The starting design was a 116-residue nanobody (VHH) that had no reliably predicted way of sitting on its target, a DNA-binding phage protein.

Target sequence: MTLPDNYRRVLELIPTGSERPITNREIQRITGLSERAIREIVQRLTVSYKIPIGNVRGHNPGYYFPTNDAERFQGMIELDKQVTEEQKRLEVIKYGNLNEQDKYLKGGLV

Starting binder sequence: EVQLVESGGGQVETGGSLRLSCQASGSVDDILIEAWFRQRPGKEREFVATIRLKDGSTTYGSSVKGRFTISRDNAKSTVYLQMNSLKPEDTAVYYCYAVTLDEESWGQGTQVTVSS

Here is the predicted structure of the unmutated complex.
């Protein structure tokens, strides 16, 4: 299976290990690709090409290739938090009290 | 806040078995993932096993896969580590670890010593 040129360009920039991850912004600067395109490429590299790519958030953010079980676990945790946040958003859309915004807007607009 | 208390550590001979427990208290309904880590003498803390509470899926460190089993009793908010076929290399302080959306919590650790 051959890799599209832009996928290879992104893959080549991802560092090994979690000490100095590469940020989406840094990849944008080097490749000229948009933030969204880079996220889609990383998702495809992971899902379609089965390449484990960690993504950390917070103080030292970015993408990296895990080198051991702890670095795998670190990448798994961050993704699980994102999935949980999205699921909580979905639950509010499905079941949340309609007009809940009135608690905040009417108090500020009156 | 989540508080974690480990128990079940001790001394065992090579080839033996030991079962660790970690009871969670506090905001236990907020826990997404529980895990075991260990710190061997002179080494950094290393990953042992994890369980995802949502679907019960488990992942193991390569050095313990096939010998250790993580499980959870949801009613008791307690995670277990069944350690079989123990080796001297498994000698370490074992730590329980829990993750919520907002924070990470560590237990105090329990010593496991595997003698020759």
């Amino acid at each position: 299976m051959t890799l599209p040129d832009n996928y290879r360009r992104v893959l080549e920039l991802i560092p090994t290990g979690s000490e100095r991850p590469i940020t989406n912004r840094e990849i944008q600067r080097i490749t000229g690709l948009s933030e969204r395109a880079i996220r889609e490429i990383v998702q495809r590299l992971t899902v379609s090409y089965k390449i484990p790519i960690g993504n950390v958030r917070g103080h030292n953010p970015g993408y990296y290739f895990p080198t051991n079980d702890a670095e795998r676990f670190q990448g798994m945790i961050e993704l699980d938090k994102q999935v949980t946040e999205e699921q909580k958003r979905l639950e509010v859309i499905k079941y949340g009290n309609l007009n809940e915004q009135d608690k905040y807007l009417k108090g500020g607009l009156v | 806040e989540v508080q974690l208390v480990e128990s079940g550590g001790g001394q065992v001979e090579t080839g033996g078995s030991l079962r660790l427990s970690c009871q969670a208290s506090g905001s236990v309904d907020d826990i997404l993932i529980e895990a075991w880590f260990r710190q061997r003498p002179g080494k950094e803390r290393e990953f042992v096993a994890t369980i995802r509470l949502k679907d019960g899926s488990t992942t193991y460190g390569s050095s313990v896969k096939g010998r250790f089993t993580i499980s959870r009793d949801n009613a008791k908010s307690t995670v277990y580590l069944q350690m079989n076929s123990l080796k001297p290399e498994d000698t370490a302080v074992y730590y329980c670890y829990a993750v919520t959306l907002d924070e990470e919590s560590w237990g105090q650790g329990t010593q496991v010593t595997v003698s020759s």

All structures here were predicted, and every binding outcome was computed from them rather than measured. Residues are numbered sequentially along each chain, not by an antibody scheme. Each variant was built on and compared with the working design, meaning the best one up to that point.

## Tyrosine at 99

Replacing V with Y at position 99, in CDR3, was predicted to make the nanobody a looser binder than the starting design. Neither version had a dependable pose, so no contact could explain the difference.

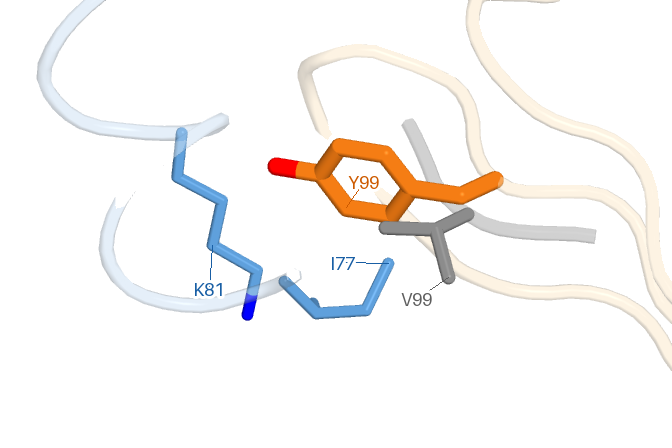
V to Y at position 99, with the old side chain in gray, the new one in orange and target I77 and K81 in blue. Dashes in these pictures mark polar contacts in a single prediction; the text counts only contacts that most of the models share.

## Isoleucines at 35 and 50

The variant with A to I at position 35 (CDR1) and T to I at position 50 (CDR2) bound worse in the prediction. Both replacements added hydrophobic bulk, but the binder still found no definite placement, and the starting design was kept.

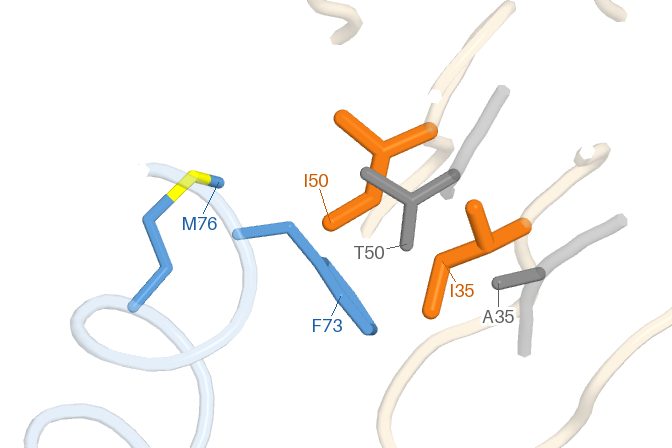
A to I at position 35 and T to I at position 50, with target F73 and M76.

## Tryptophan at 99

After V to W at position 99, the predicted affinity was lower. Like tyrosine, this larger aromatic residue left the pose unresolved, with no trustworthy contacts to interpret.

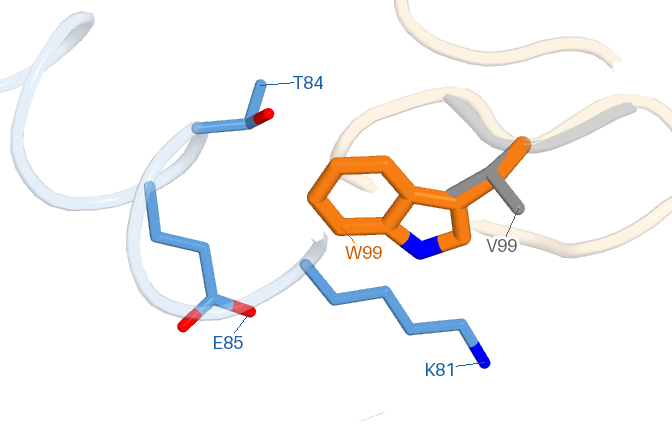
V to W at position 99, with the old binder laid onto the new pose beside target K81, T84 and E85.

## Arginine at 33

In our computational screen, I to R at position 33, in CDR1, was predicted to strengthen binding. The binder now took a defined pose against a helical stretch of the target, where its R33 packed against target F73 and formed a salt bridge with target D80. Arginine offers both a long stem for packing and a positive tip, and that charge pairing probably helped fix the orientation. This variant became the working design.

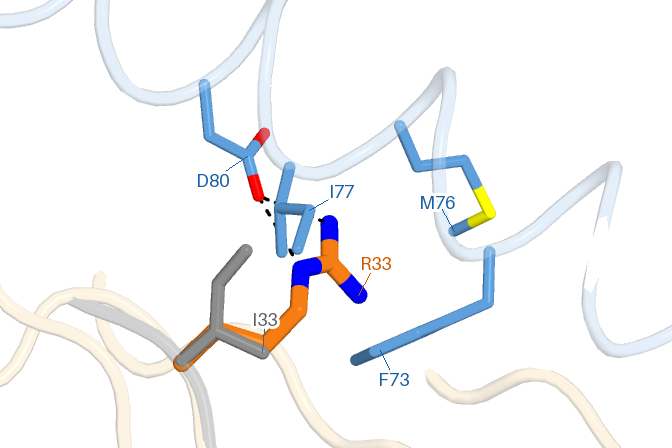
I to R at position 33, with target F73, M76, I77 and D80.

## Tyrosine at 32, valine at 50

Two replacements were made, L to Y at position 32 (CDR1) and T to V at position 50, and the predicted outcome was a steep decline in binding. Binder L32 had rested against target K81 and T84, and binder T50 against target F73. The variant lost its defined pose, and either replacement could have been responsible.

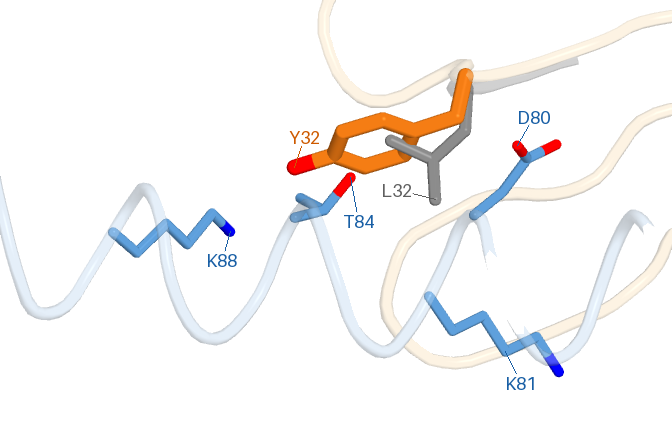
L to Y at position 32, with the variant laid onto the earlier pose beside target D80, K81, T84 and K88.

## Methionine at 35

A to M at position 35 made for a far looser binder in the model. The binder's small A35 had sat against target F73, and with methionine no reliable pose remained. The longer side chain probably crowded the space that the target's ring needed.

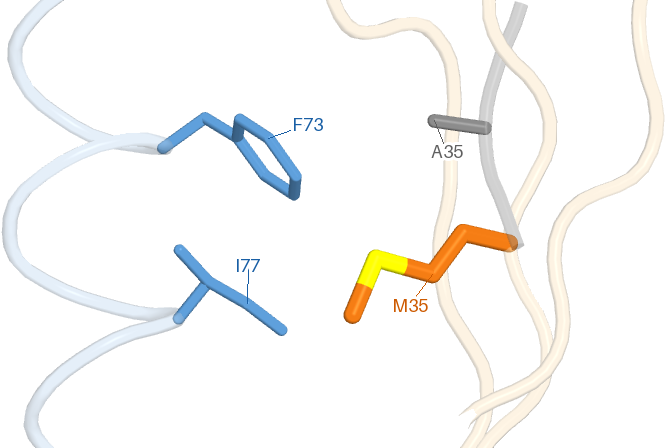
A to M at position 35, with target F73 and I77.

## Leucine at 52

The variant with R to L at position 52, in CDR2, was predicted to bind about as well as the working design. Binder R52 had formed a salt bridge with target D80, which leucine only grazed. The contacts did not explain why losing the bridge cost so little, and the working design kept R52.

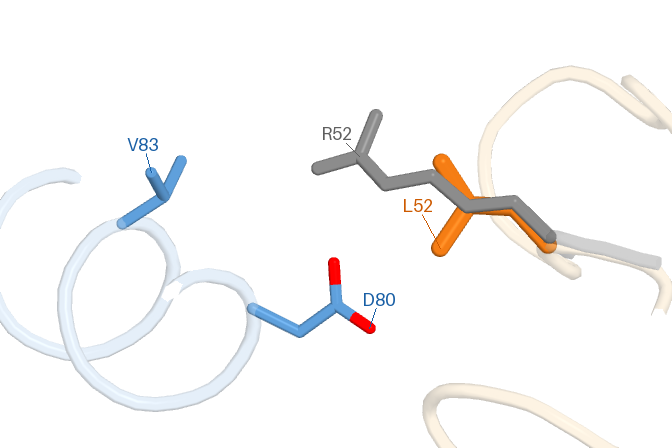
R to L at position 52, with target D80 and V83.

## Threonine at 52

After R to T at position 52, the computed affinity was lower. The salt bridge to target D80 was gone and the pose became uncertain. Since leucine had been tolerated, charge alone seemed an unlikely cause; the short, beta-branched threonine may have filled the space less well.

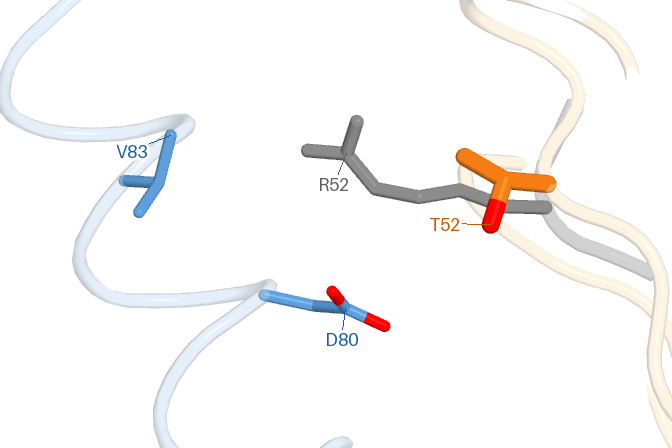
R to T at position 52, with target D80 and V83.

## Valine at 52, glutamine at 54

R to V at position 52 with K to Q at position 54, both in CDR2, was predicted to weaken binding greatly. Binder R52 had paired with target D80 and binder K54 had hydrogen-bonded to target Q87, whereas the variant could not be placed with confidence. Valine shares threonine's short, branched shape, though its effect could not be separated from the glutamine's.

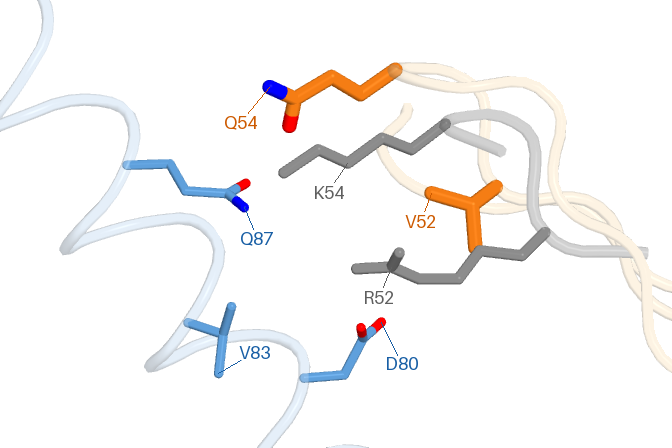
R to V at position 52 and K to Q at position 54, with target D80, V83 and Q87.

## Leucine at 33, tyrosine at 50

The binder received R to L at position 33 and T to Y at position 50, and the result was a large drop in predicted binding. Both old residues had touched target F73, and the arginine had also bridged to target D80. No settled pose survived, perhaps because of the lost charge, the added bulk at 50, or both.

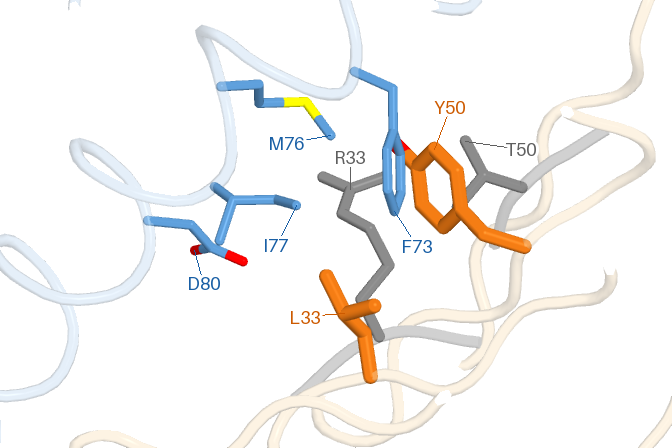
R to L at position 33 and T to Y at position 50, with target F73, M76, I77 and D80.

## Arginine at 97, glutamine at 100

Y to R at position 97 and T to Q at position 100, both in CDR3, gave what was expected to be a looser binder. Residue 97 still packed against target F73, and residue 100 still only brushed target K81. Binder V99 even gained packing with target I77, and binder E104 a salt bridge with target K81. The contacts thus offered no clear reason for the decline, although arginine may have matched the target's ring less well than tyrosine.

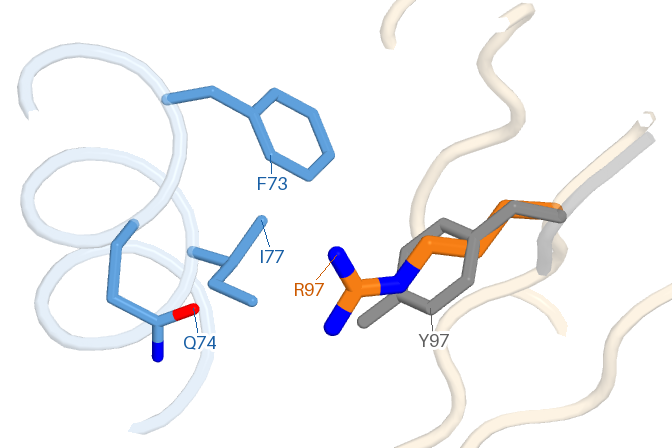
Y to R at position 97, with target F73, Q74 and I77.

## Phenylalanine at 50, glutamine at 54

With T to F at position 50 and K to Q at position 54, the variant bound far worse in the model. The pose dissolved, taking with it the threonine's packing against target F73 and the lysine's hydrogen bond to target Q87. A ring at 50 may have been too large, but neither replacement was tested alone.

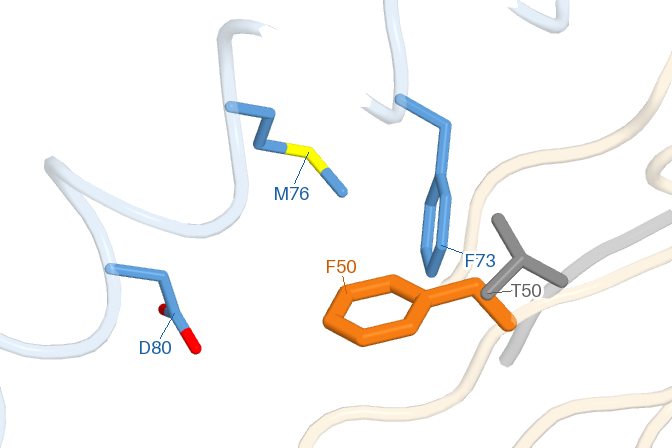
T to F at position 50, with target F73, M76 and D80.

## Isoleucines at 32 and 101

After L to I at position 32 and L to I at position 101 (CDR3), the predicted affinity was higher. Binder I32 kept leucine's contacts with target K81 and T84. Binder L101 had lain against target K81, T84, E85 and K88, of which I101 retained only E85.

The gains appeared elsewhere: binder R33 reached target M76, and binder R52 added hydrogen bonds to target T84 and Q87. The altered branching may have let the loops settle better on the helix, though neither replacement could be credited separately. Both entered the working design.

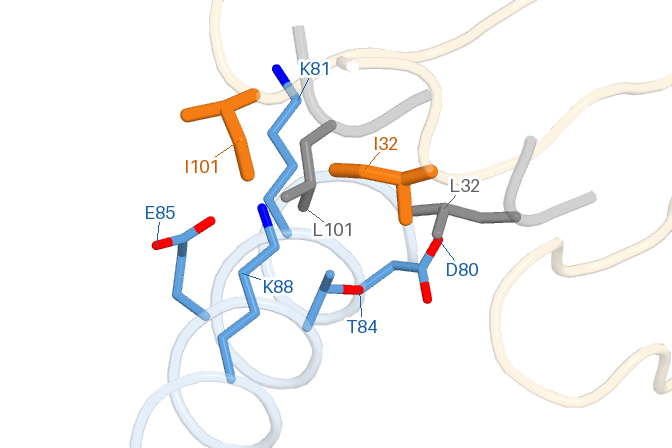
L to I at positions 32 and 101, with target D80, K81, T84, E85 and K88.

## Lysine at 52, arginine at 104

In the screen, R to K at position 52 with E to R at position 104 (CDR3) was predicted to weaken binding sharply. Lysine kept the salt bridge to target D80 but lost the hydrogen bonds to target T84 and Q87, and binder R33 slipped off target M76. Binder E104 had formed a salt bridge with target K81. Arginine there touched target I77 and paired with target E78, but it also put a positive charge near that lysine, a probable source of repulsion.

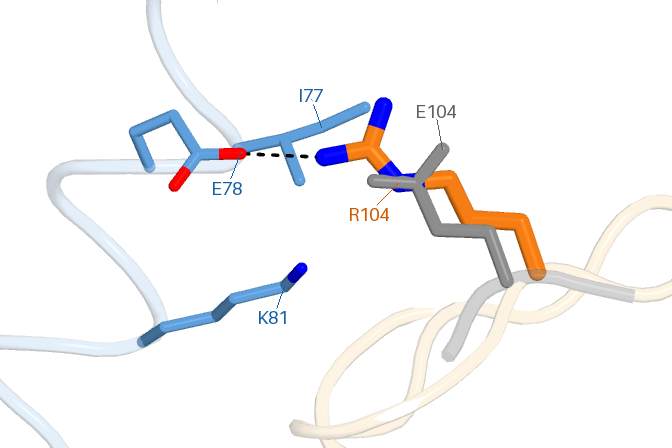
E to R at position 104, with target I77, E78 and K81.

## Lysine at 52

R to K at position 52 was then made alone, and the computed outcome was a decline in binding. The bridge to target D80 again survived while the hydrogen bonds to target T84 and Q87 disappeared. Lysine's single amino group apparently could not serve as many partners as arginine's broad guanidinium. The milder loss suggested that binder R104 had added to the previous variant's decline.

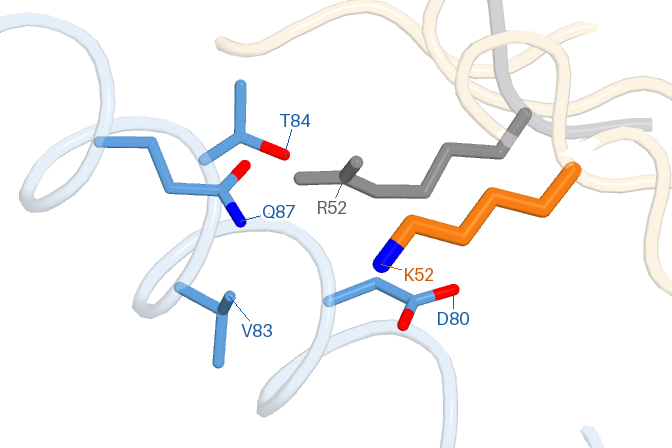
R to K at position 52, with target D80, V83, T84 and Q87.

## Lysine at 32, tyrosine at 54

I to K at position 32 with K to Y at position 54 loosened the binder's predicted hold. Residue 32 traded its packing against target K81 and T84 for a like charge near target K88, which was probably unfavorable. Residue 54, previously lying against target Q87, now also reached target T84 and K88. In CDR3, the backbone of T100 and I101 gained hydrogen bonds to target K81, but binder E104 lost its bridge to that residue and binder V99 left target I77.

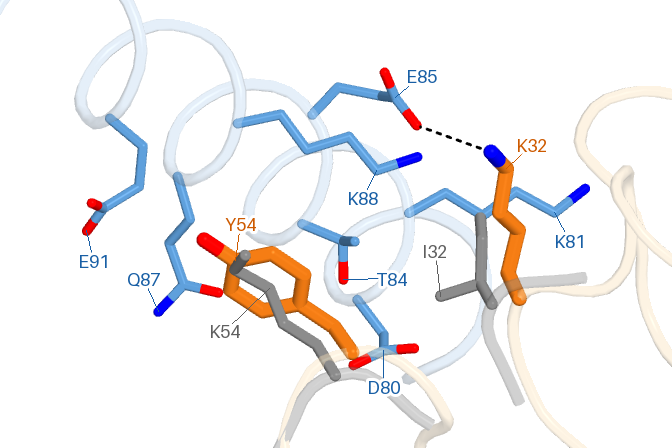
I to K at position 32 and K to Y at position 54, with target residues including K81, T84, Q87 and K88.

## Serine at 54

The variant with K to S at position 54 bound about the same in the prediction. Lysine had packed against target Q87, whereas serine scarcely reached it, which suggested that this contact contributed little. The working design kept K54.

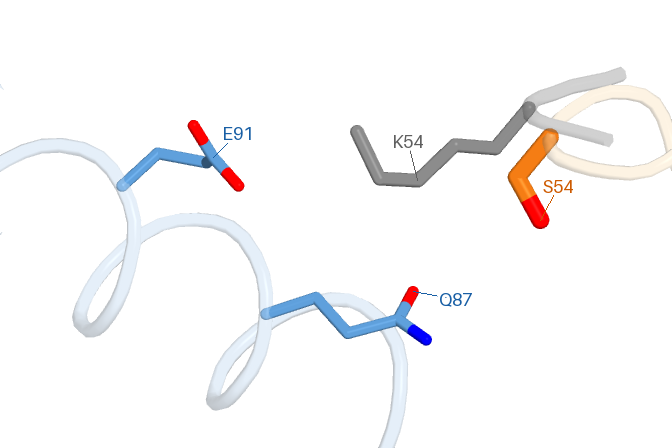
K to S at position 54, with target Q87 and E91.

## Phenylalanine at 33

After R to F at position 33, the modelled affinity was much lower. Arginine had packed against target F73 and M76 while bridging to target D80, and without it the binder had no dependable pose. Phenylalanine can pack but cannot pair with a carboxylate, so hydrophobic surface alone seemed insufficient here.

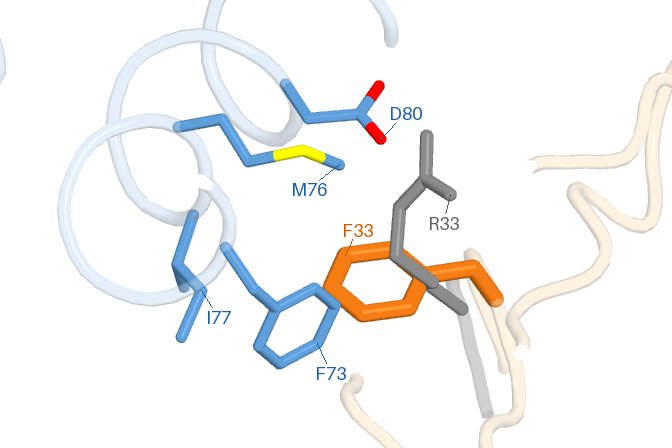
R to F at position 33, with target F73, M76, I77 and D80.

## Tyrosine at 99 on the working design

V to Y at position 99 was predicted to strengthen binding. Valine had touched only target I77, while tyrosine lay against target F73, I77, D80 and K81 and hydrogen-bonded to that aspartate. Target K81 gained a hydrogen bond with the backbone of binder I101 and lost its salt bridge with binder E104.

The same replacement had fared worse in the starting design, so the ring and hydroxyl probably helped only once the binder was positioned to use them. This time it was kept.

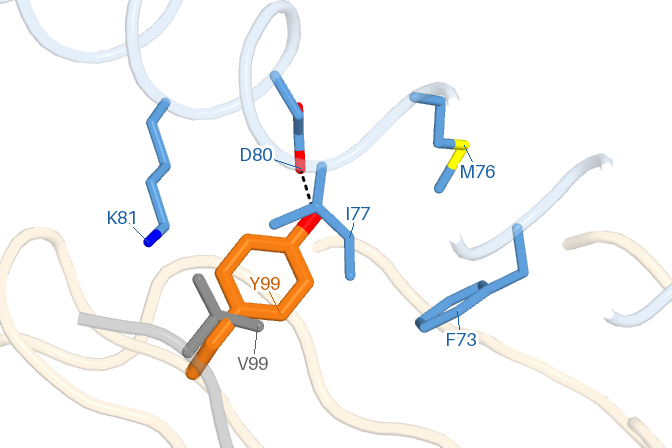
V to Y at position 99, with target F73, M76, I77, D80 and K81.

## The final design and what the target wants

The best design overall was this last variant: EVQLVESGGGQVETGGSLRLSCQASGSVDDIIREAWFRQRPGKEREFVATIRLKDGSTTYGSSVKGRFTISRDNAKSTVYLQMNSLKPEDTAVYYCYAYTIDEESWGQGTQVTVSS

It carried L to I at position 32, I to R at position 33, V to Y at position 99 and L to I at position 101. It was predicted to bind far better than the start, although confidence in its interface was only moderate.

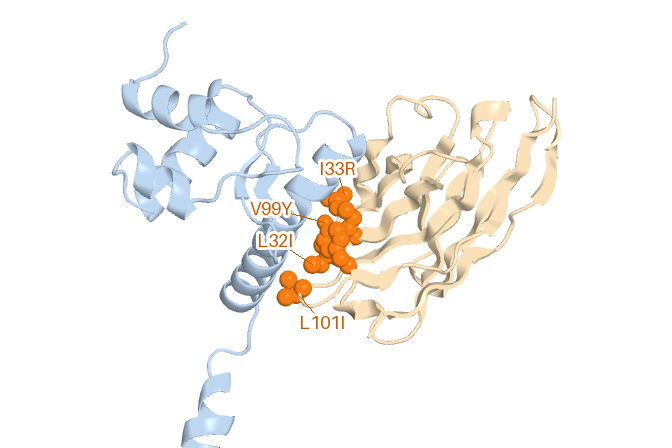
The whole final complex, with the target in pale blue, the binder in pale orange and the side chains that differ from the start as orange spheres.

The predictions favored a binder that surrounded target F73 with packing surface and gave target D80 charged and hydrogen-bonding partners. Binder R33 did both, as did Y99 once the pose was established. Binder A35, T50 and Y97 and framework F37 and F47 completed the surroundings of the target's ring. Binder F47 also touched target D69 and A70, and framework S62 hydrogen-bonded to target D69.

Farther along the helix, the predictions favored arginine at binder position 52, reaching target D80, T84 and Q87, although leucine had been tolerated before the hydrogen bonds formed. Isoleucines at binder positions 32 and 101 were favored as a pair, together covering target K81, T84 and E85. Position 54 accepted either lysine or serine.

The models argued against a purely hydrophobic residue at binder position 33, extra bulk at 35, and lysine or a short, branched residue at 52. Replacing binder T50 or placing positive charges near target K81 and K88 also looked best avoided, though that evidence came only from paired replacements.